# Shaping an antibody interface on a PepSY domain-containing protein

An arginine in a short loop between two strands marks this site on a PepSY domain-containing protein from Novosphingobium. The binder is an antibody Fv. All structures and binding effects described here are computed predictions, not experimental measurements.

Target sequence: MAVPALAQADRFAADPRLDNKADSYGVSSRQAAHKCVAAAEDAAKTARFTGVEVIGIKTVERKSDGYEIEGWIRVSGGGPEWRDNAPARGSFECEISRGKIVDLDFDEISGL

Starting Fv: VH: EVQLEESGPELVRPGTSVKISCKASGYTFTDYNIGWVKQRPGHGFEWIGDIYLKVLWVTNNEKFRGKAILTADTSSSTAYMQLSSLTSEDSAVYFCARSSKDILMPNYWGQGTSVTVSS VL: DIVLTQAAFSNPVTLGASASISCRSSKSLLDDDGNTYLYWYLQKPGQSPQLLIYQASNRFSGAPDRFSGSGSGTDFTLRISRVEAEDVGVYYCAQDIQLPFTFGGGTKLEIK

The predicted pose of the binder on its target:
């Protein structure tokens, strides 16, 4: 199923850690989180997982030039070895500096 | 020791596409970004965008969204830029360049690829 | 977009003399953590640009120590002590404080 950017943007609307208040660089925590979520899901799909979903935001840390977003991600299906894998849950850590993703790491998911 | 080697000059017709390659050596490819910069007389340098190679995440200058498509093949340490729907305004020298999370601007540059679009 | 303004030419300099090249930004390049996101490049005739100065005042690897950068906020200067023949070329300032990243128009250094 294709996931439109606008539909993804609304997924975490109720999360109290996210708001639309722009920082000094014109970036809100909601914008940063949506970008990090898209990047994490794209990375997992590029690694050939067929079931990919960020299932929640773990932490939101405000930094002087941006944000550090941690989240929970669930994957299933193929993966980098093209075999049938059981569903797995792990986390990602995404760093935004001045509106740009500068680092993205995964934990507890083989192949990422 | 850091080296970025771009593909050779291109002479192409309007309305076609061209794909420029940038082969990196002397460092761990996936630890960095590869960016692309356009240079032509009268317009200076324009940053096109870059690709964060650890996860293949692209950041575009919105001016070039749809014009330039950035990709990479990590197994060959090679980044690519495809320019589509070429016009005379796309005639320029195109540089690939490395950047990192600490210095987002380019720090090591390729030799440049001349693209000439002529009827 | 942030506009970086440079004069197209420096005054011609005598070998061994000092030269200064100015850059003015349309917006402050100083961020909340005290870093200044201004960069200096040299493009020698027929060559690719090379990074000389990062974050306003730090020399990049391989840059001769006769190059120094200063300034903060919106006004910046690259100083070249003891100009040599190999310093001929066009000097560009650039910024990465916000997207899109931008370059100045360049200042040509000439030896008289």
């Amino acid at each position: 199923m294709a996931v439109p950017a606008l539909a993804q943007a609304d997924r975490f609307a109720a999360d109290p850690r996210l708001d639309n208040k722009a920082d000094s660089y014109g970036v809100s925590s909601r914008q940063a989180a949506h970008k990090c979520v898209a990047a994490a899901e794209d990375a997992a799909k590029t690694a050939r997982f067929t079931g990919v979903e960020v299932i929640g935001i773990k932490t939101v840390e405000r930094k002087s030039d941006g944000y550090e977003i941690e989240g929970w991600i669930r994957v299933s299906g193929g993966g980098p070895e093209w075999r049938d894998n059981a569903p797995a849950r792990g986390s990602f850590e995404c760093e935004i500096s001045r509106g740009k993703i500068v680092d993205l790491d995964f934990d507890e998911i083989s192949g990422l | 020791e850091v080296q970025l080697e771009e593909s050779g000059p291109e002479l192409v017709r309007p309305g076609t596409s061209v794909k420029i390659s940038c082969k990196a050596s002397g460092y761990t490819f996936t630890d960095y970004n590869i960016g692309w910069v356009k240079q032509r007389p009268g317009h200076g340098f324009e940053w096109i965008g870059d690709i964060y190679l650890k996860v293949l995440w692209v950041t575009n200058n919105e001016k070039f969204r749809g014009k330039a498509i950035l990709t990479a093949d990590t197994s060959s340490s090679t980044a690519y830029m495809q320019l589509s729907s070429l016009t005379s305004e796309d005639s320029a020298v195109y540089f690939c360049a490395r950047s990192s999370k600490d210095i987002l601007m380019p720090n090591y540059w390729g030799q440049g690829t001349s693209v000439t679009v002529s009827s | 977009d942030i506009v970086l303004t440079q004069a197209a030419f420096s005054n011609p300099v005598t070998l061994g003399a000092s030269a200064s090249i100015s850059c003015r930004s349309s917006k402050s390049l100083l961020d909340d953590d005290g870093n200044t996101y201004l960069y200096w490049y040299l493009q020698k005739p027929g060559q690719s640009p090379q990074l000389l100065i990062y974050q306003a005042s730090n020399r990049f690897s391989g840059a001769p120590d006769r190059f120094s950068g200063s300034g903060s906020g919106t006004d910046f200067t690259l100083r070249i002590s003891r100009v040599e023949a190999e310093d001929v070329g066009v000097y560009y300032c650039a910024q990465d404080i916000q997207l899109p990243f931008t370059f100045g128009g360049g200042t040509k250094l000439e030896i008289k």

Numbering is sequential along each chain, not by an antibody scheme. Binder residues are labelled heavy or light; unlabelled residues are the target's.

At the start, that arginine, R98, meets light Y37, light D96 and light I97. Nearby, K100 pairs with heavy D50, while heavy V55 and heavy W57 rest against alanines on a helix.

## Trial 1

The edits are heavy V55L/K101R and light Y37W. Heavy V55 touches A43 and L104, heavy K101 touches V102 and pairs with D103, and light Y37 hydrogen-bonds to R98.

The set is predicted to strengthen binding and becomes the current lead. Heavy R101 pairs with E95, and heavy K54 takes over D103. Light W37 lies against R98 without the hydrogen bond, and heavy L55 loses A43. The rearranged salt bridges may help, but no edit is isolated.

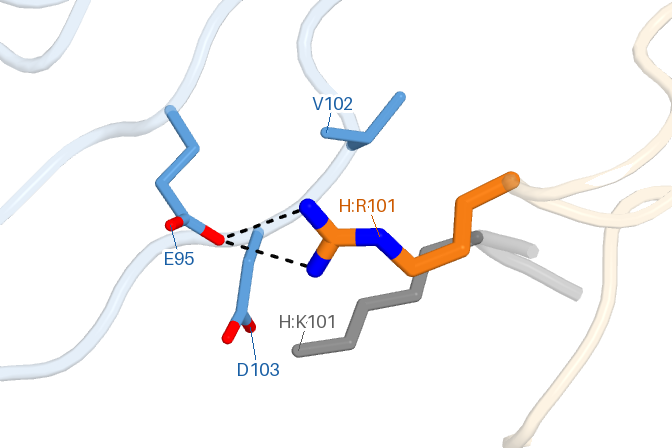
Heavy K101R, with the old side chain gray, the new one orange, and target E95, V102 and D103 blue. Only one of the repeated predictions is pictured each time, with dashes for its possible hydrogen bonds; the text follows the consensus of the predictions, so the two can differ.

## Trial 2

Light D31E/W37Y/I97F alters the light D31 hydrogen bond to Y25, the light W37 contact with R98 and the light I97 contact with Y25.

Binding is predicted to weaken greatly, and the current lead stays. No reliable pose emerges, so new contacts are unknown. The longer glutamate may misplace its hydrogen bond.

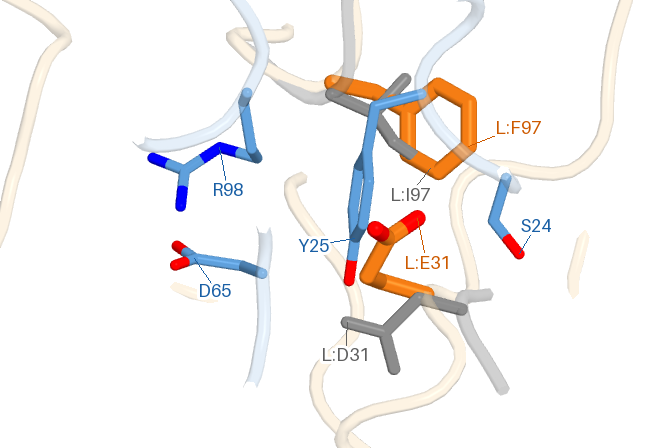
Light D31E/I97F overlaid on the earlier pose, near target Y25 and R98.

## Trial 3

Heavy L55V and light W37Y restore starting residues where the leucine touches L104 and the tryptophan touches R98.

The pair is predicted to weaken binding sharply and is dropped. The complex is too uncertain for contacts to explain why.

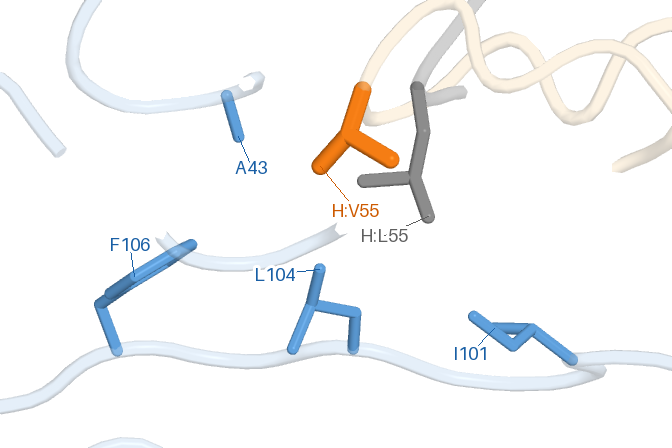
Heavy L55V near target A43, I101 and L104.

## Trial 4

Heavy L55V/R101W comes with light I97M. Heavy L55 touches L104, heavy R101 meets E95 and V102, and light I97 touches Y25.

A large weakening of binding is predicted, with no dependable pose, so the current lead remains. Tryptophan cannot replace a salt bridge, which may contribute.

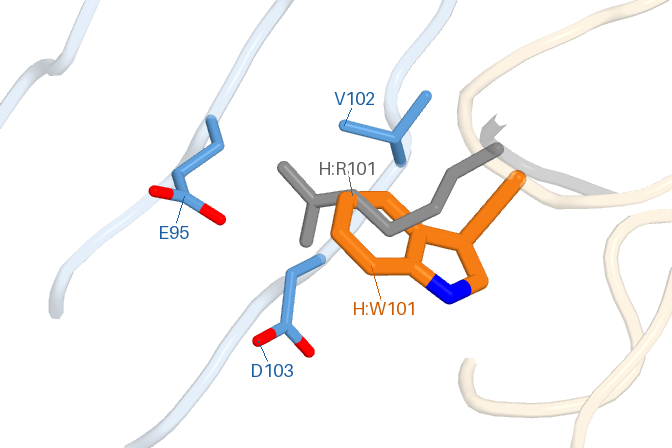
Heavy R101W overlaid on the earlier pose, near target E95, V102 and D103.

## Trial 5

Heavy D50Y/Y52F/R101G replaces the partners of K100, the V102 backbone and E95, respectively.

These edits are predicted to weaken binding greatly and are discarded. Placement is uncertain, but losing both charges and a hydroxyl plausibly strips away polar pairing.

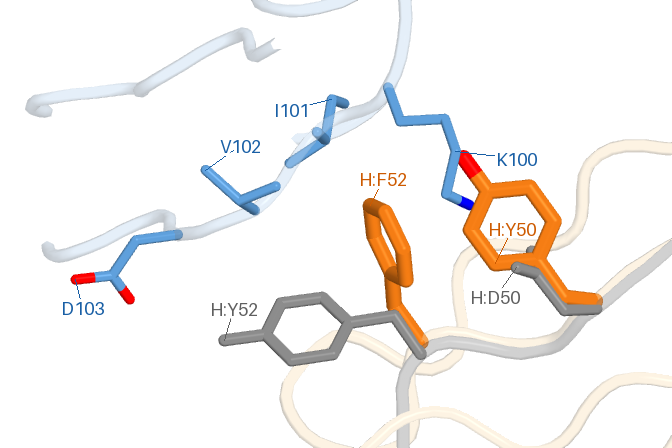
Heavy D50Y/Y52F overlaid on the earlier pose, near target K100, V102 and D103.

## Trial 6

Heavy R101K and light W37Y shrink the side chains that pair with E95 and rest on R98.

The current lead holds, as binding is predicted to weaken steeply. Charge and aromatic character are both conserved, and without a trustworthy pose the loss is unexplained.

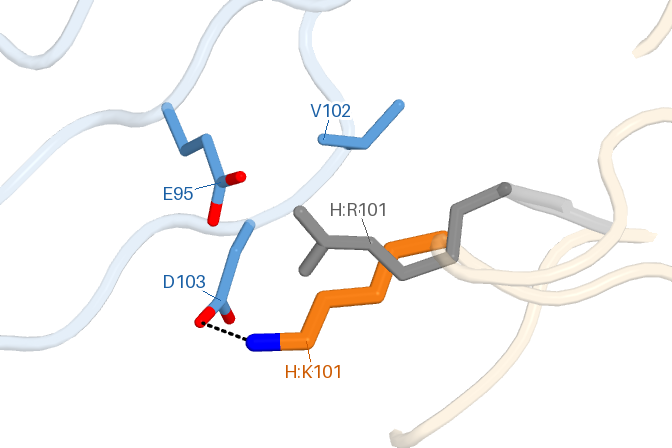
Heavy R101K near target E95, V102 and D103.

## Trial 7

Heavy D50I accompanies light Y39I/D96E. Heavy D50 pairs with K100, light Y39 grazes R98, and light D96 holds R98 through a salt bridge and a backbone hydrogen bond.

This combination is predicted to weaken binding greatly and is set aside. No clear pose results. Isoleucine cannot balance K100, and glutamate may be too long for the R98 pairing.

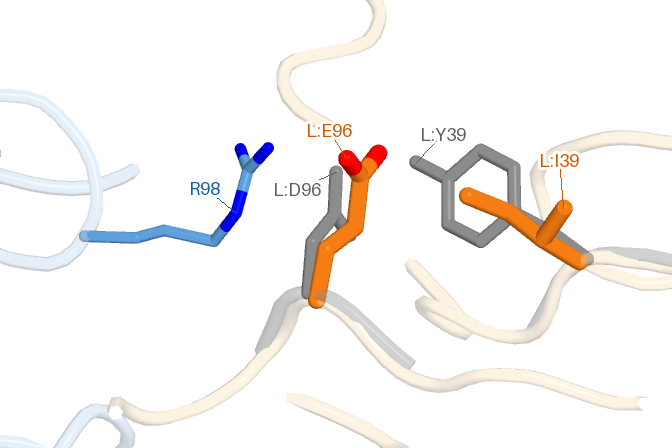
Light Y39I/D96E overlaid on the earlier pose, near target R98.

## Trial 8

The edits are heavy D31S/L104G and light I97L. Heavy D31 has no lasting target contact, heavy L104 rests on R98 and K100, and light I97 touches Y25.

Binding is predicted to weaken sharply, leaving the current lead in place. Although the geometry is unresolved, glycine probably leaves a gap beside the nonpolar stems of R98 and K100.

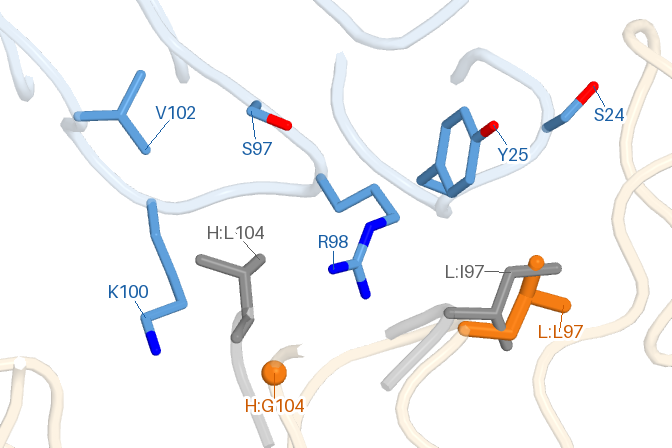
Heavy L104G and light I97L near target Y25, R98 and K100.

## Trial 9

Heavy D50Q and light D32Q/D96Y replace aspartates that engage K100, S24 and R98, respectively.

The set is predicted to weaken binding greatly and is not kept. There is no settled pose; depriving R98 and K100 of their countercharges is a likely cause.

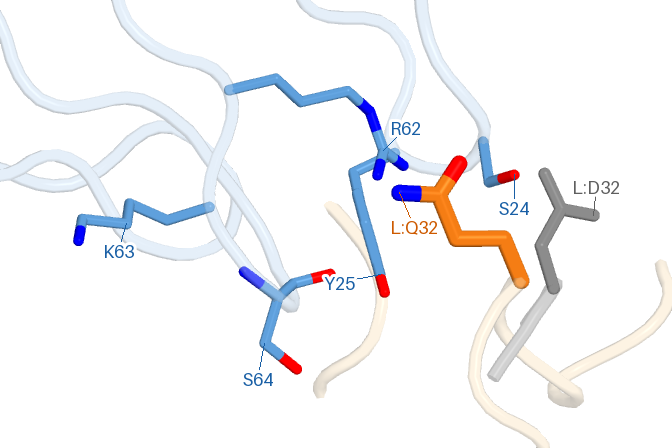
Light D32Q overlaid on the earlier pose, near target S24, Y25 and S64.

## Trial 10

Heavy L104F joins light W37Y/I97F. Heavy L104 touches R98 and K100, light W37 touches R98, and light I97 touches Y25.

Together they are predicted to strengthen binding, and this becomes the current lead. Heavy F104 keeps the leucine's partners and adds S97 and V102, while light Y37 and light F97 stay on R98 and Y25. Light Q98 reaches Y25, light K27 replaces light D32 as a partner for S24, and heavy R101 loses E95.

The broad ring of heavy F104 may cover this surface better than leucine. Both light edits also appeared in trial 2, so their companions evidently matter.

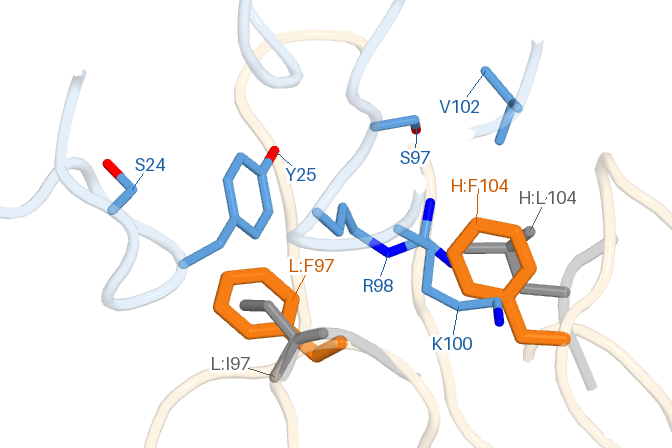
Heavy L104F and light I97F near target Y25, S97, R98, K100 and V102.

## Trial 11

Heavy D50R/L55F comes with light D33N. Heavy D50 pairs with K100, heavy L55 touches L104, and light D33 hydrogen-bonds to S64.

Binding is predicted to weaken greatly, and the edits are dropped. No reliable complex emerges, though arginine facing K100 suggests charge repulsion.

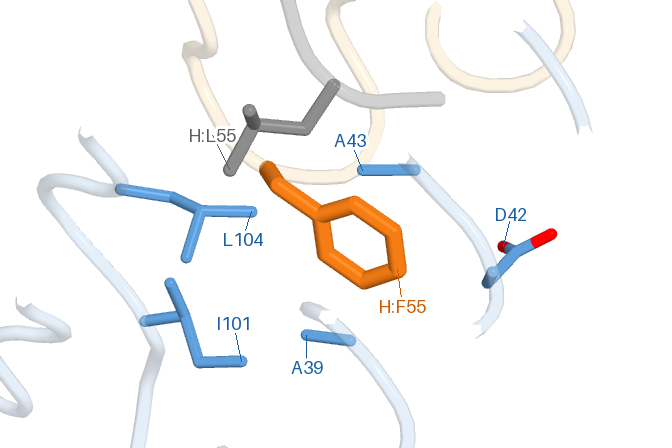
Heavy L55F near target A39, A43 and L104.

## Trial 12

Heavy L55V/R101K restores starting residues. The leucine touches L104, while the arginine now only brushes V102 and D103.

The pair is predicted to strengthen binding and is carried into the current lead. Heavy V55 regains A43 alongside L104, and heavy K101 skims V102. Heavy Y52 adds contact with I101 and D103, and heavy K54 hydrogen-bonds to the L104 backbone. Smaller side chains may let these loops settle, but trials 3 and 6 suggest that any benefit depends on the surrounding design.

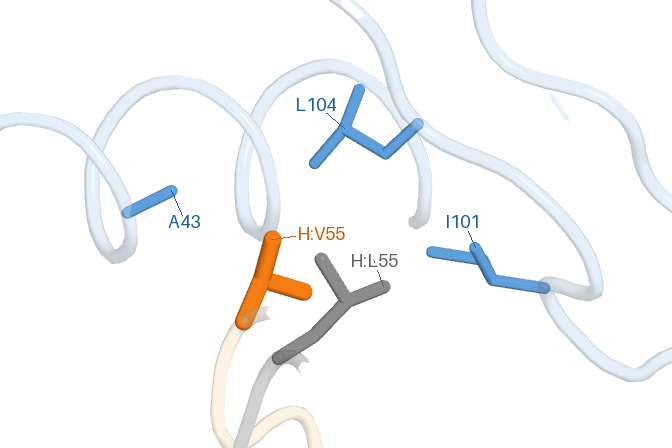
Heavy L55V near target A43, I101 and L104.

## Trial 13

Heavy F104G/P106L accompanies light F101Y. Heavy F104 covers S97, R98, K100 and V102, heavy P106 has no stable contact, and light F101 touches K100.

These edits are predicted to weaken binding sharply and are discarded. Neither new heavy residue holds the target. Light Y101 gains a hydrogen bond to the R98 backbone and heavy K101 pairs with E95, but these apparently cannot offset the missing ring or a possible change in loop shape.

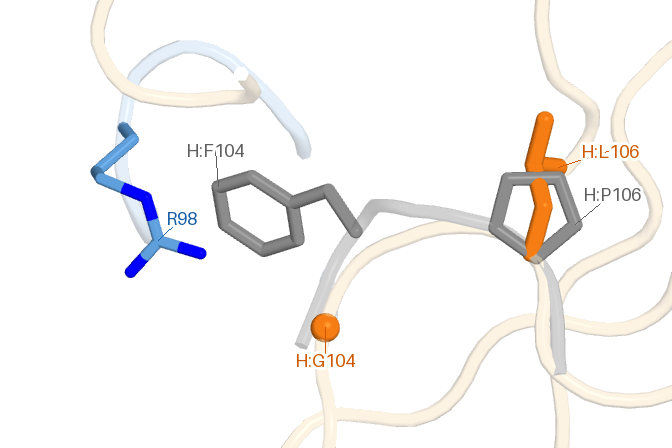
Heavy F104G/P106L near target R98, with the old binder overlaid on the new pose.

## Trial 14

The edits are heavy D102P/F104I and light F97Y. Heavy D102 grazes R98, heavy F104 covers the surface around R98 and K100, and light F97 touches Y25.

Binding is predicted to weaken greatly, so the current lead stands. The pose is uncertain; isoleucine may cover less surface, and proline may distort the loop.

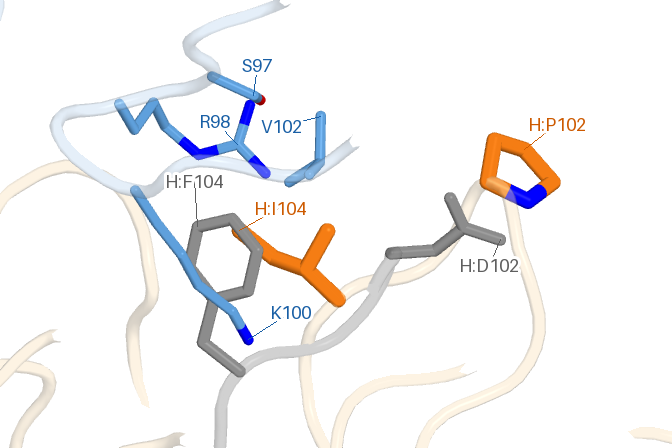
Heavy D102P/F104I near target S97, R98, K100 and V102.

## Trial 15

Heavy N33R joins light D33S/D96S. Heavy N33 brushes K100, light D33 hydrogen-bonds to S64, and light D96 pairs with R98.

The set is predicted to weaken binding steeply and is not kept. No firm pose results, but adding positive charge and removing negative charge probably suits this basic patch poorly.

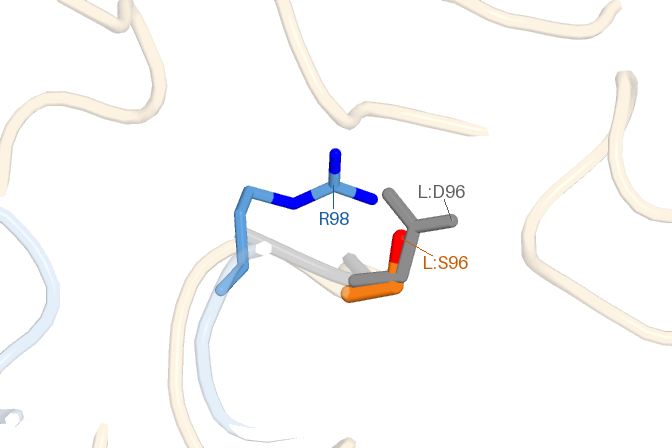
Light D96S overlaid on the earlier pose, near target R98.

## What the target wants

The best design comes from trial 12: VH: EVQLEESGPELVRPGTSVKISCKASGYTFTDYNIGWVKQRPGHGFEWIGDIYLKVLWVTNNEKFRGKAILTADTSSSTAYMQLSSLTSEDSAVYFCARSSKDIFMPNYWGQGTSVTVSS VL: DIVLTQAAFSNPVTLGASASISCRSSKSLLDDDGNTYLYWYLQKPGQSPQLLIYQASNRFSGAPDRFSGSGSGTDFTLRISRVEAEDVGVYYCAQDFQLPFTFGGGTKLEIK

It differs from the start only by heavy L104F and light I97F, yet is predicted to bind far more strongly. Neither edit was tested alone.

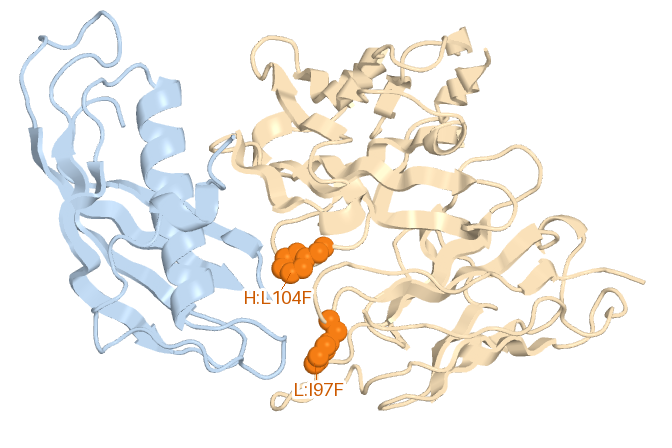
The final complex, with the target pale blue, the binder pale orange and side chains that differ from the start as orange spheres.

The predictions favor aspartates at light 96 and heavy 50 opposite R98 and K100, surrounded by aromatic rings at heavy 104, light 37 and light 101. Target Y25 takes a phenylalanine at light 97 and a hydrogen bond from light D31. Along the strand and helix, the preferred design keeps heavy K54 against D103 and D105, aromatics at heavy 52 and heavy 57, and a compact valine at heavy 55.

Although the evidence comes from combined edits, the predictions argue against removing the aspartates facing R98 and K100, adding positive charge near K100, or shrinking heavy 104.